# Reshaping a nanobody against a DUF1311 protein

The target, a DUF1311 domain-containing protein from Comamonadaceae, or possibly one domain of it: MTSFAACASAASPPASISPYALREECSAFSQAGMHDCLAKKAASSQKELRQAEERATDTLSKWDEDGKYVSQSKSRLATSIKDFSKYRDTQCDFQASLSGGGAGNSREIGRLACVSELNYVRARQLLEAVNDLPLK

The starting nanobody, numbered sequentially rather than by an antibody scheme: QVQLVESGGGLVQAGGTLKLSCAASGSISRFLILAWYRQAPGKQRELVASIGFLGTTMYADSVKGRFTISKDNAENTLYLRMNSLKPEDTAVYYCKAEDFTIFGSISYWGQGTQVTVSS

Structure prediction before any mutation:
């Protein structure tokens, strides 16, 4: 029972929760550097979202269900995709505006972080929604 | 609760190659972002590379073309292959697994592995 402290020191740090995760991920010494990092992250998140949308649509095409209901669900997915894009852009414009007359790139940095986070969350949401469908 | 353990660091001459591994104690397939960070003495921790849930990669400009991030969901391992290493790549390298919720992010960090590039 004498060596328990040495064994405990190898453990990974506990998980952290942060409302600013992508800003922290892109932290840099300058706002211009942070902006460039977040712009790349937003572009990457958009690619992830497009892939998730295509995979969700493809999964619906293989769904072991009556073609009437498959077609209905694909139509509703198309509408949901469009509505998400509008929501994301207006929500992130709203969140960016909360910087007010703040300095430099602070509005655009906030907008890019918001867009990136919403895209990543949406991409997983879409795939989780179709993951368990019985396939033909 | 996932634990992350990095390995593969060490001392290497400039121009050399290293491959870092980050072994997870649980599934990595569901994390939205897996990433490598590095921290040199006296500097802030910086993002090196990330890979998304569906495999989309991103690289810091300073490493693009030289470093490659990859993952193996079946082995629950994240990798960083580092080619053409430079003395300025000297740092402690950390892996990170990240998930987002509508209330914020949940992050898991490794303990880090030292990479030293001699001139």
């Amino acid at each position: 029972m004498t060596s328990f402290a040495a064994c405990a020191s190898a453990a990974s740090p506990p998980a952290s929760i942060s409302p600013y995760a992508l800003r922290e991920e892109c932290s840099a010494f300058s706002q211009a550097g942070m902006h460039d990092c977040l712009a790349k992250k937003a572009a990457s998140s958009q690619k992830e979202l497009r892939q998730a949308e295509e995979r969700a649509t493809d999964t619906l095409s293989k769904w072991d269900e009556d073609g009437k209901y498959v077609s209905q669900s694909k139509s509703r997915l198309a509408t949901s995709i469009k509505d998400f894009s509008k929501y994301r852009d207006t929500q992130c414009d709203f969140q960016a505006s909360l910087s007010g007359g703040g300095a430099g790139n602070s509005r655009e940095i906030g907008r890019l972080a918001c867009v990136s986070e919403l895209n990543y969350v949406r991409a997983r949401q879409l795939l989780e929604a179709v993951n368990d469908l019985p396939l033909k | 609760q996932v634990q992350l353990v990095e390995s593969g660091g060490g001392l290497v001459q400039a121009g050399g190659t290293l491959k870092l591994s980050c072994a997870a104690s649980g599934s990595i397939s569901r994390f939205l972002i897996l990433a490598w960070y590095r921290q040199a003495p006296g500097k802030q921790r910086e993002l090196v590379a990330s890979i998304g849930f569906l495999g989309t990669t991103m690289y810091a400009d300073s490493v693009k073309g030289r470093f490659t991030i990859s993952k193996d969901n079946a082995e629950n391992t994240l990798y960083l292959r580092m080619n053409s290493l430079k003395p300025e790549d000297t740092a402690v390298y950390y892996c990170k697994a990240e998930d987002f919720t509508i209330f914020g992010s949940i992050s898991y960090w490794g303990q880090g592995t030292q990479v030293t590039v001699s001139s």

The site was mostly helical. The binder's CDR2 lay along target residues K40 to E48 and reached L127, CDR1 rested on Y120 and R124, and CDR3 paired its backbone with a short target strand, S16 to S18. All structures and outcomes here were computed, not measured. Each trial made swaps in the best binder so far, the incumbent.

## CDR2 and the helices around target E48

For the first trial, L54->G, we'd expect much stronger binding than the starting design's. The leucine had packed against target E48, Q51, A52 and L127. Glycine gave that up but kept the backbone hydrogen bond to E48 and added one to R55. Binder G55 and T56 lost some contact, while R30 and F53 reached target E128 and F100 reached E117. Removing the side chain may have let the loops settle more closely. This variant became the incumbent.

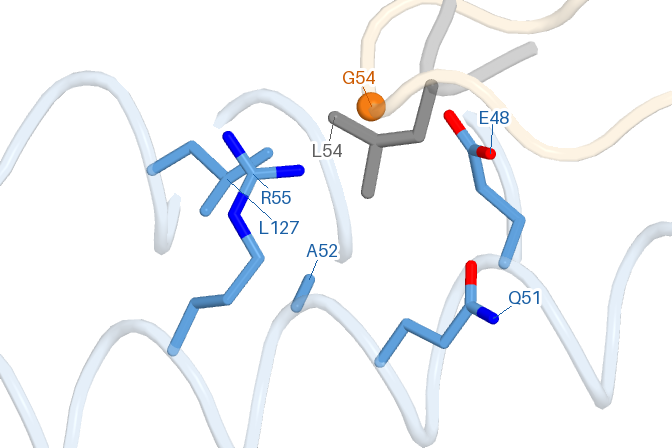
L54->G beside target E48, Q51 and R55, with the old side chain in gray, the new in orange and target residues in blue. Only one of the repeated predictions is pictured each time, with dashes for its possible hydrogen bonds; some don't hold up in repeat predictions, and the text doesn't count them.

With T56->E and K96->T in place, predicted binding was far weaker than the incumbent's. Glutamate gained a salt bridge to target K47 but lost the threonine's side-chain hydrogen bonds to E48 and Q51, and put a negative charge near E48. Removing binder K96 also broke a salt bridge to target E25. Either swap could have been responsible.

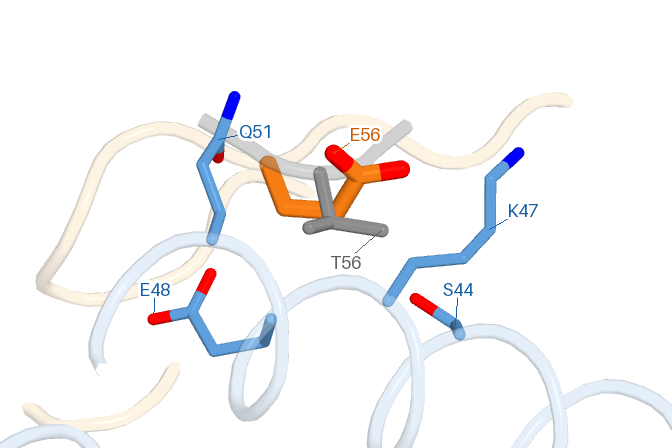
T56->E with target K47, E48 and Q51.

Modelled binding after F53->Q was far worse. The ring had lain against target R124, L127 and E128, and the variant could not be placed reliably. A flexible, polar glutamine was probably a poor cover for the leucine and the hydrocarbon stems of those charged residues.

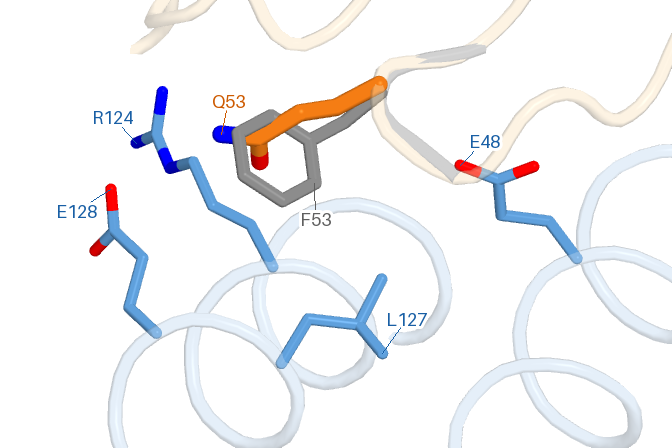
F53->Q, laid onto the earlier design's pose, with target R124, L127 and E128.

## CDR1, CDR3 and the patch around target Y120

For the E98->L variant, predicted affinity held steady, and the incumbent stayed. The swap removed a like-charge pairing with target E25, but leucine only grazed A21, L22 and E25, and binder F100 lost its packing on Y120. Any relief from repulsion may have been offset.

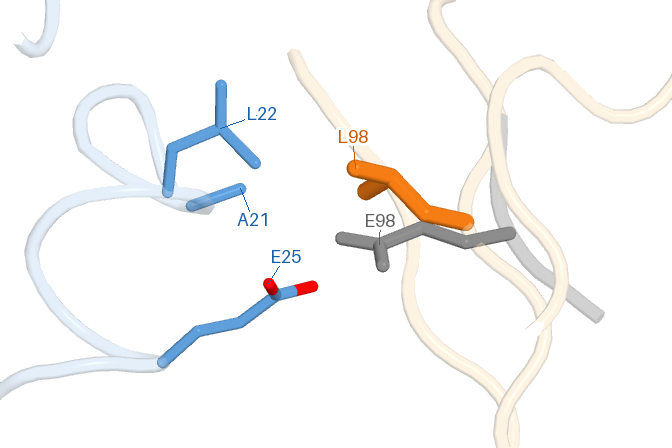
E98->L near target A21, L22 and E25.

For L32->Q with F103->L, the model expected binding to fall sharply, and it found no dependable pose. Binder L32 had packed on target Y120, V121 and R124, whereas F103 had only brushed I17. Putting a polar amide on the hydrophobic patch was the likelier cause, though the swaps were not separated.

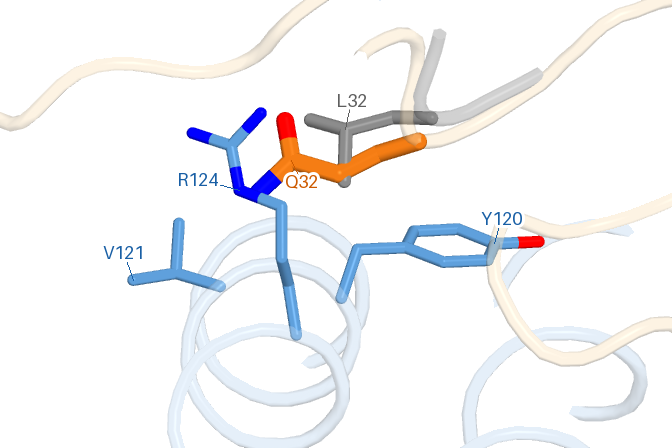
L32->Q beside target Y120, V121 and R124.

Together, L32->I and I33->V were predicted to be unfavorable for binding. Isoleucine kept contact with target R124 but not Y120 or V121, while valine still touched Y120. Binder F100 also came away from target L22 and Y120. Both swaps preserved hydrophobicity, so side-chain shape and reach seemed to matter too.

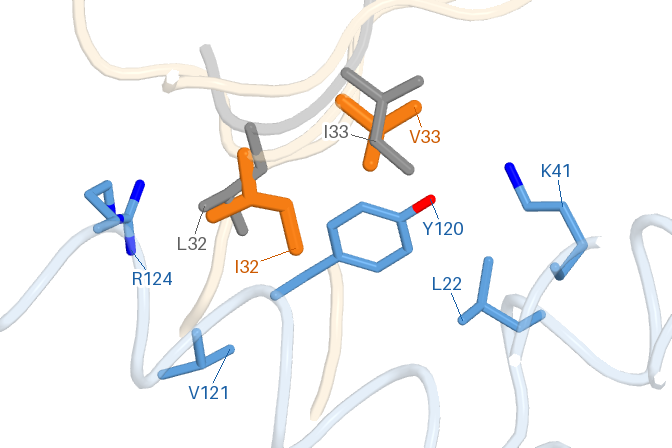
L32->I and I33->V with target Y120, V121 and R124.

For I106->L, we'd expect binding on par with the incumbent's. Isoleucine had skimmed target P14 and A15, and leucine skimmed A15, S16 and I17. Exchanging such light contacts apparently mattered little, and the swap was not kept.

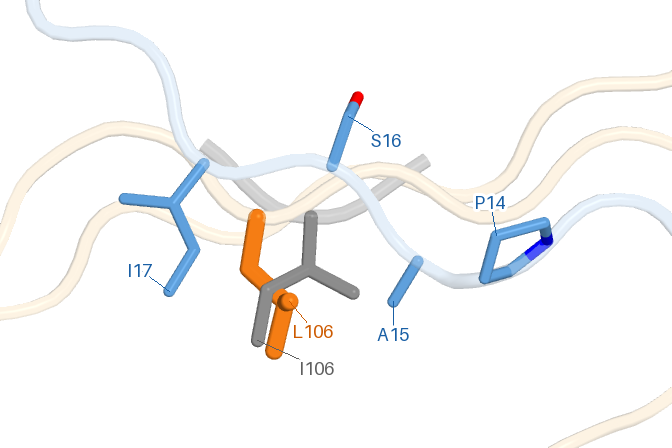
I106->L along target P14, A15, S16 and I17.

With F100->L in place, computed binding was weaker. Phenylalanine had spanned target L22, E117, Y120 and V121, but leucine packed only on V121. The broad ring appeared to bridge parts of the site that a smaller side chain could not.

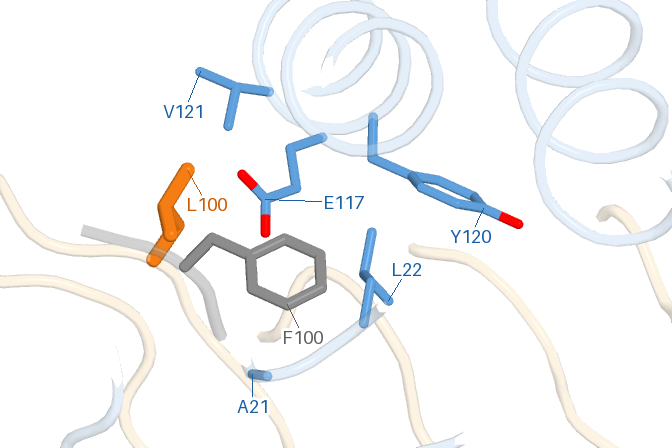
F100->L among target L22, E117, Y120 and V121.

## CDR2 between target E48 and Y120

Predicted binding after F53->Y matched the incumbent's, so phenylalanine stayed. Tyrosine retained the backbone hydrogen bond to target E48 and the packing on R124 and L127, though not on E128. Set beside the glutamine result, this suggested that the aromatic ring was what counted.

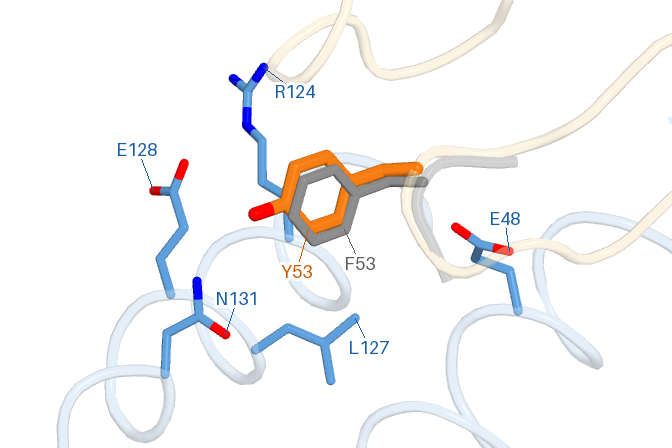
F53->Y against target R124, L127 and E128.

For the G52->A variant, modelled affinity improved. Glycine had scarcely met target E48, while alanine packed on both E48 and Y120. Its methyl group probably filled a small gap, outweighing the loss of binder Y37's packing on target E25. The variant became the new incumbent.

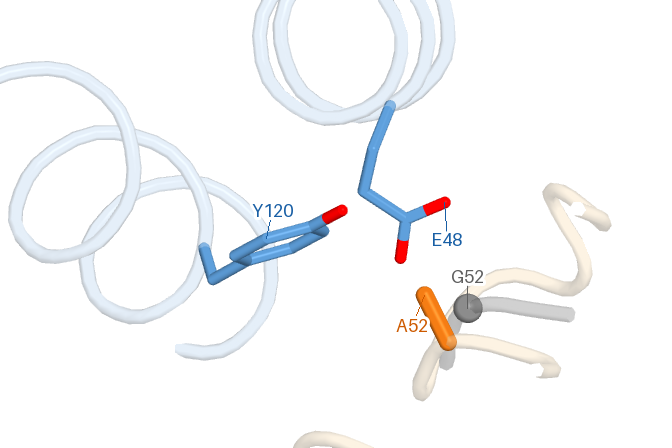
G52->A with target E48 and Y120.

For A52->F with M58->W, the model expected a steep drop in binding. Phenylalanine kept alanine's contacts and added target A123, but tryptophan held only K40, where methionine had also packed on K41 and S44. Binder T56 and Q111 lost contact with target K47 and A11, respectively. One or both rings may have been too bulky for the binder to sit as before.

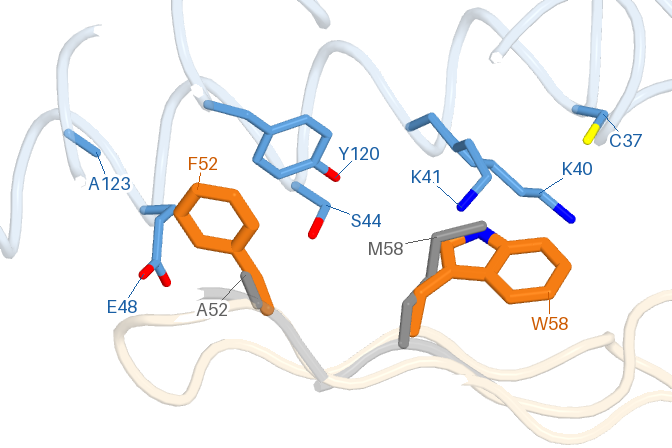
A52->F and M58->W with target K40, K41, S44, E48, Y120 and A123.

## Across CDR2 and CDR3

The pair G54->E and F100->L was predicted to be highly unfavorable, and yielded no trustworthy pose. Binder G54 had hydrogen-bonded through its backbone to target E48 and R55, and the F100 swap had already cost packing when tried alone. Glutamate may have added crowding and repulsion near E48.

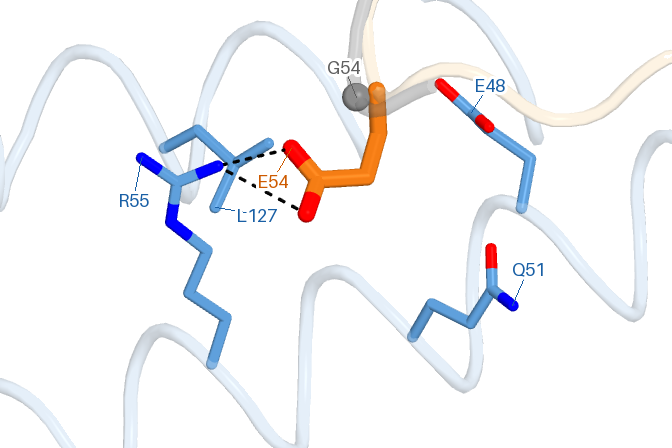
G54->E near target E48, Q51, R55 and L127.

For E98->L with D99->N, we'd expect binding much like the incumbent's, and neither swap was kept. Leucine again only grazed target A21, L22 and E25. Asparagine turned the salt bridge with target R124 into a hydrogen bond, and binder Y37 regained packing on E25. In this combination, a neutral polar partner for R124 seemed sufficient.

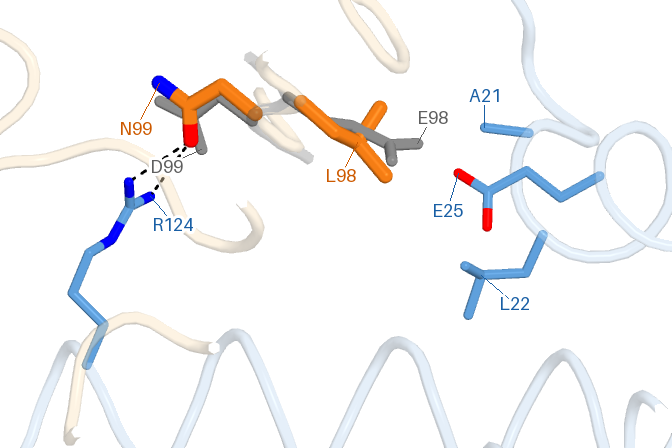
E98->L and D99->N with target A21, L22, E25 and R124.

With G54->L restoring the original residue, predicted binding was weaker. Leucine recovered its packing on target E48, Q51, A52 and L127, but the backbone bond to R55 vanished. Binder T56 regained target S44, while F53 lost E128 and Q111 lost its bond to A11. As in the first trial, the fit that glycine allowed seemed worth more than leucine's packing.

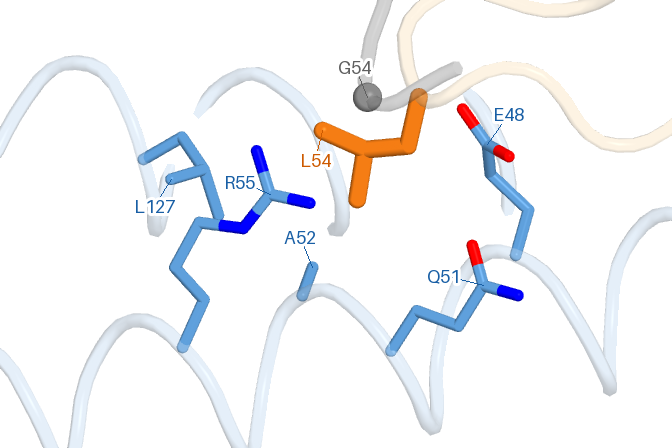
G54->L with target E48, Q51, A52, R55 and L127.

## The target strand and the CDR2 contacts

Computed binding after F53->S and S107->N was far worse, and the binder's placement was uncertain. Serine removed the ring from target R124, L127 and E128, echoing the glutamine trial. Binder S107 had paired with target S16 through its backbone, which asparagine could in principle also do. The missing ring was the stronger suspect, although neither swap was tried alone.

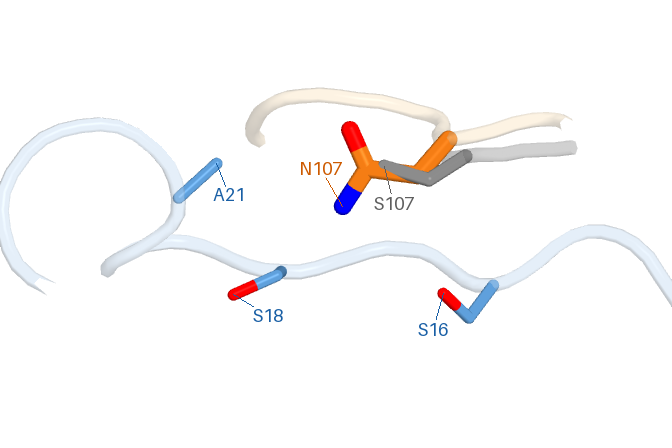
S107->N beside target S16, S18 and A21.

For the variant with Y59->F and S105->G, predicted affinity improved. Tyrosine had lightly touched target K40, and phenylalanine made no lasting contact. Glycine kept the backbone pairing with target S18 but lost serine's side-chain hydrogen bond to it. These contacts did not explain the gain, and neither swap could be credited alone. Both entered the incumbent.

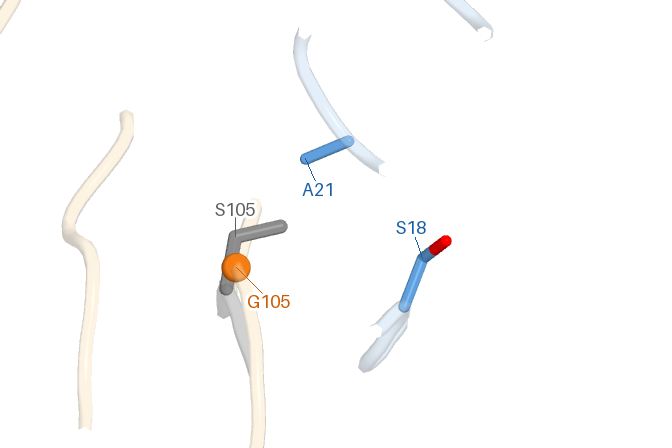
S105->G next to target S18 and A21.

For G54->R with G105->W, the model expected binding to fall a long way, and no convincing pose emerged. Both glycines had met the target through backbone hydrogen bonds, G54 with E48 and R55, and G105 with S18. Large side chains may have obstructed either approach, and arginine could also have been repelled by R55.

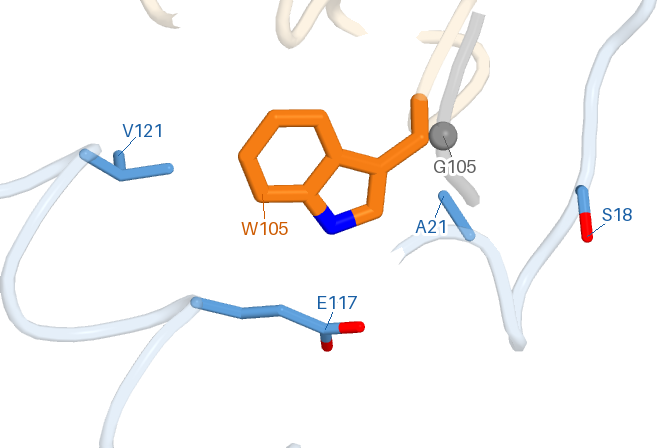
G105->W with target S18, A21, E117 and V121.

## What the target asks of a binder

The best design carried G52->A, L54->G, Y59->F and S105->G. Its interface was modelled with confidence, and it was predicted to bind far better than the start.

Its sequence: QVQLVESGGGLVQAGGTLKLSCAASGSISRFLILAWYRQAPGKQRELVASIAFGGTTMFADSVKGRFTISKDNAENTLYLRMNSLKPEDTAVYYCKAEDFTIFGGISYWGQGTQVTVSS

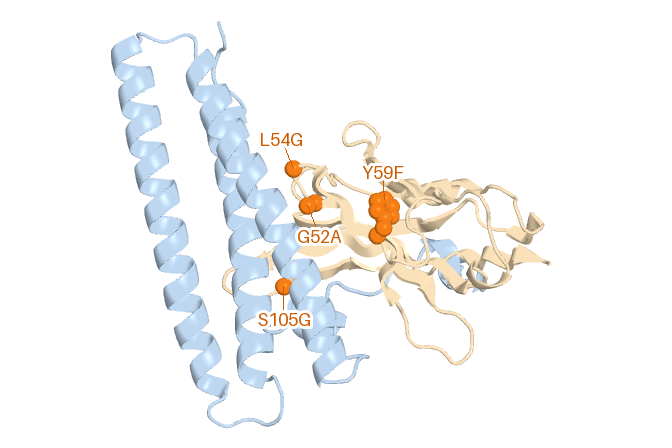
The final complex, with the target in pale blue, the binder in pale orange and the side chains that differ from the start as orange spheres.

The predictions favored hydrophobic cover for the target helix running from E117 to E128. That meant an aromatic ring at binder position 53 over R124 and L127, phenylalanine at 100 across L22, Y120 and V121, and the original L32 and I33 against Y120.

Near target E48, they favored small residues: alanine at binder position 52 and glycine at 54, whose backbone reached R55. Along the target strand, the best design paired the backbones of G105 and S107 with S18 and S16, and it carried G105 together with F59. Binder T56, M58 and K96 looked worth keeping, though each was changed only in a pair. Positions 98, 99 and 106 tolerated the swaps tried without benefit.

The predictions argued against small or flexible polar residues at 53, a smaller side chain at 100 and bulk at 54. Less certainly, because the evidence came from paired swaps, they also disfavored a polar residue at 32 and large rings at 52, 58 or 105.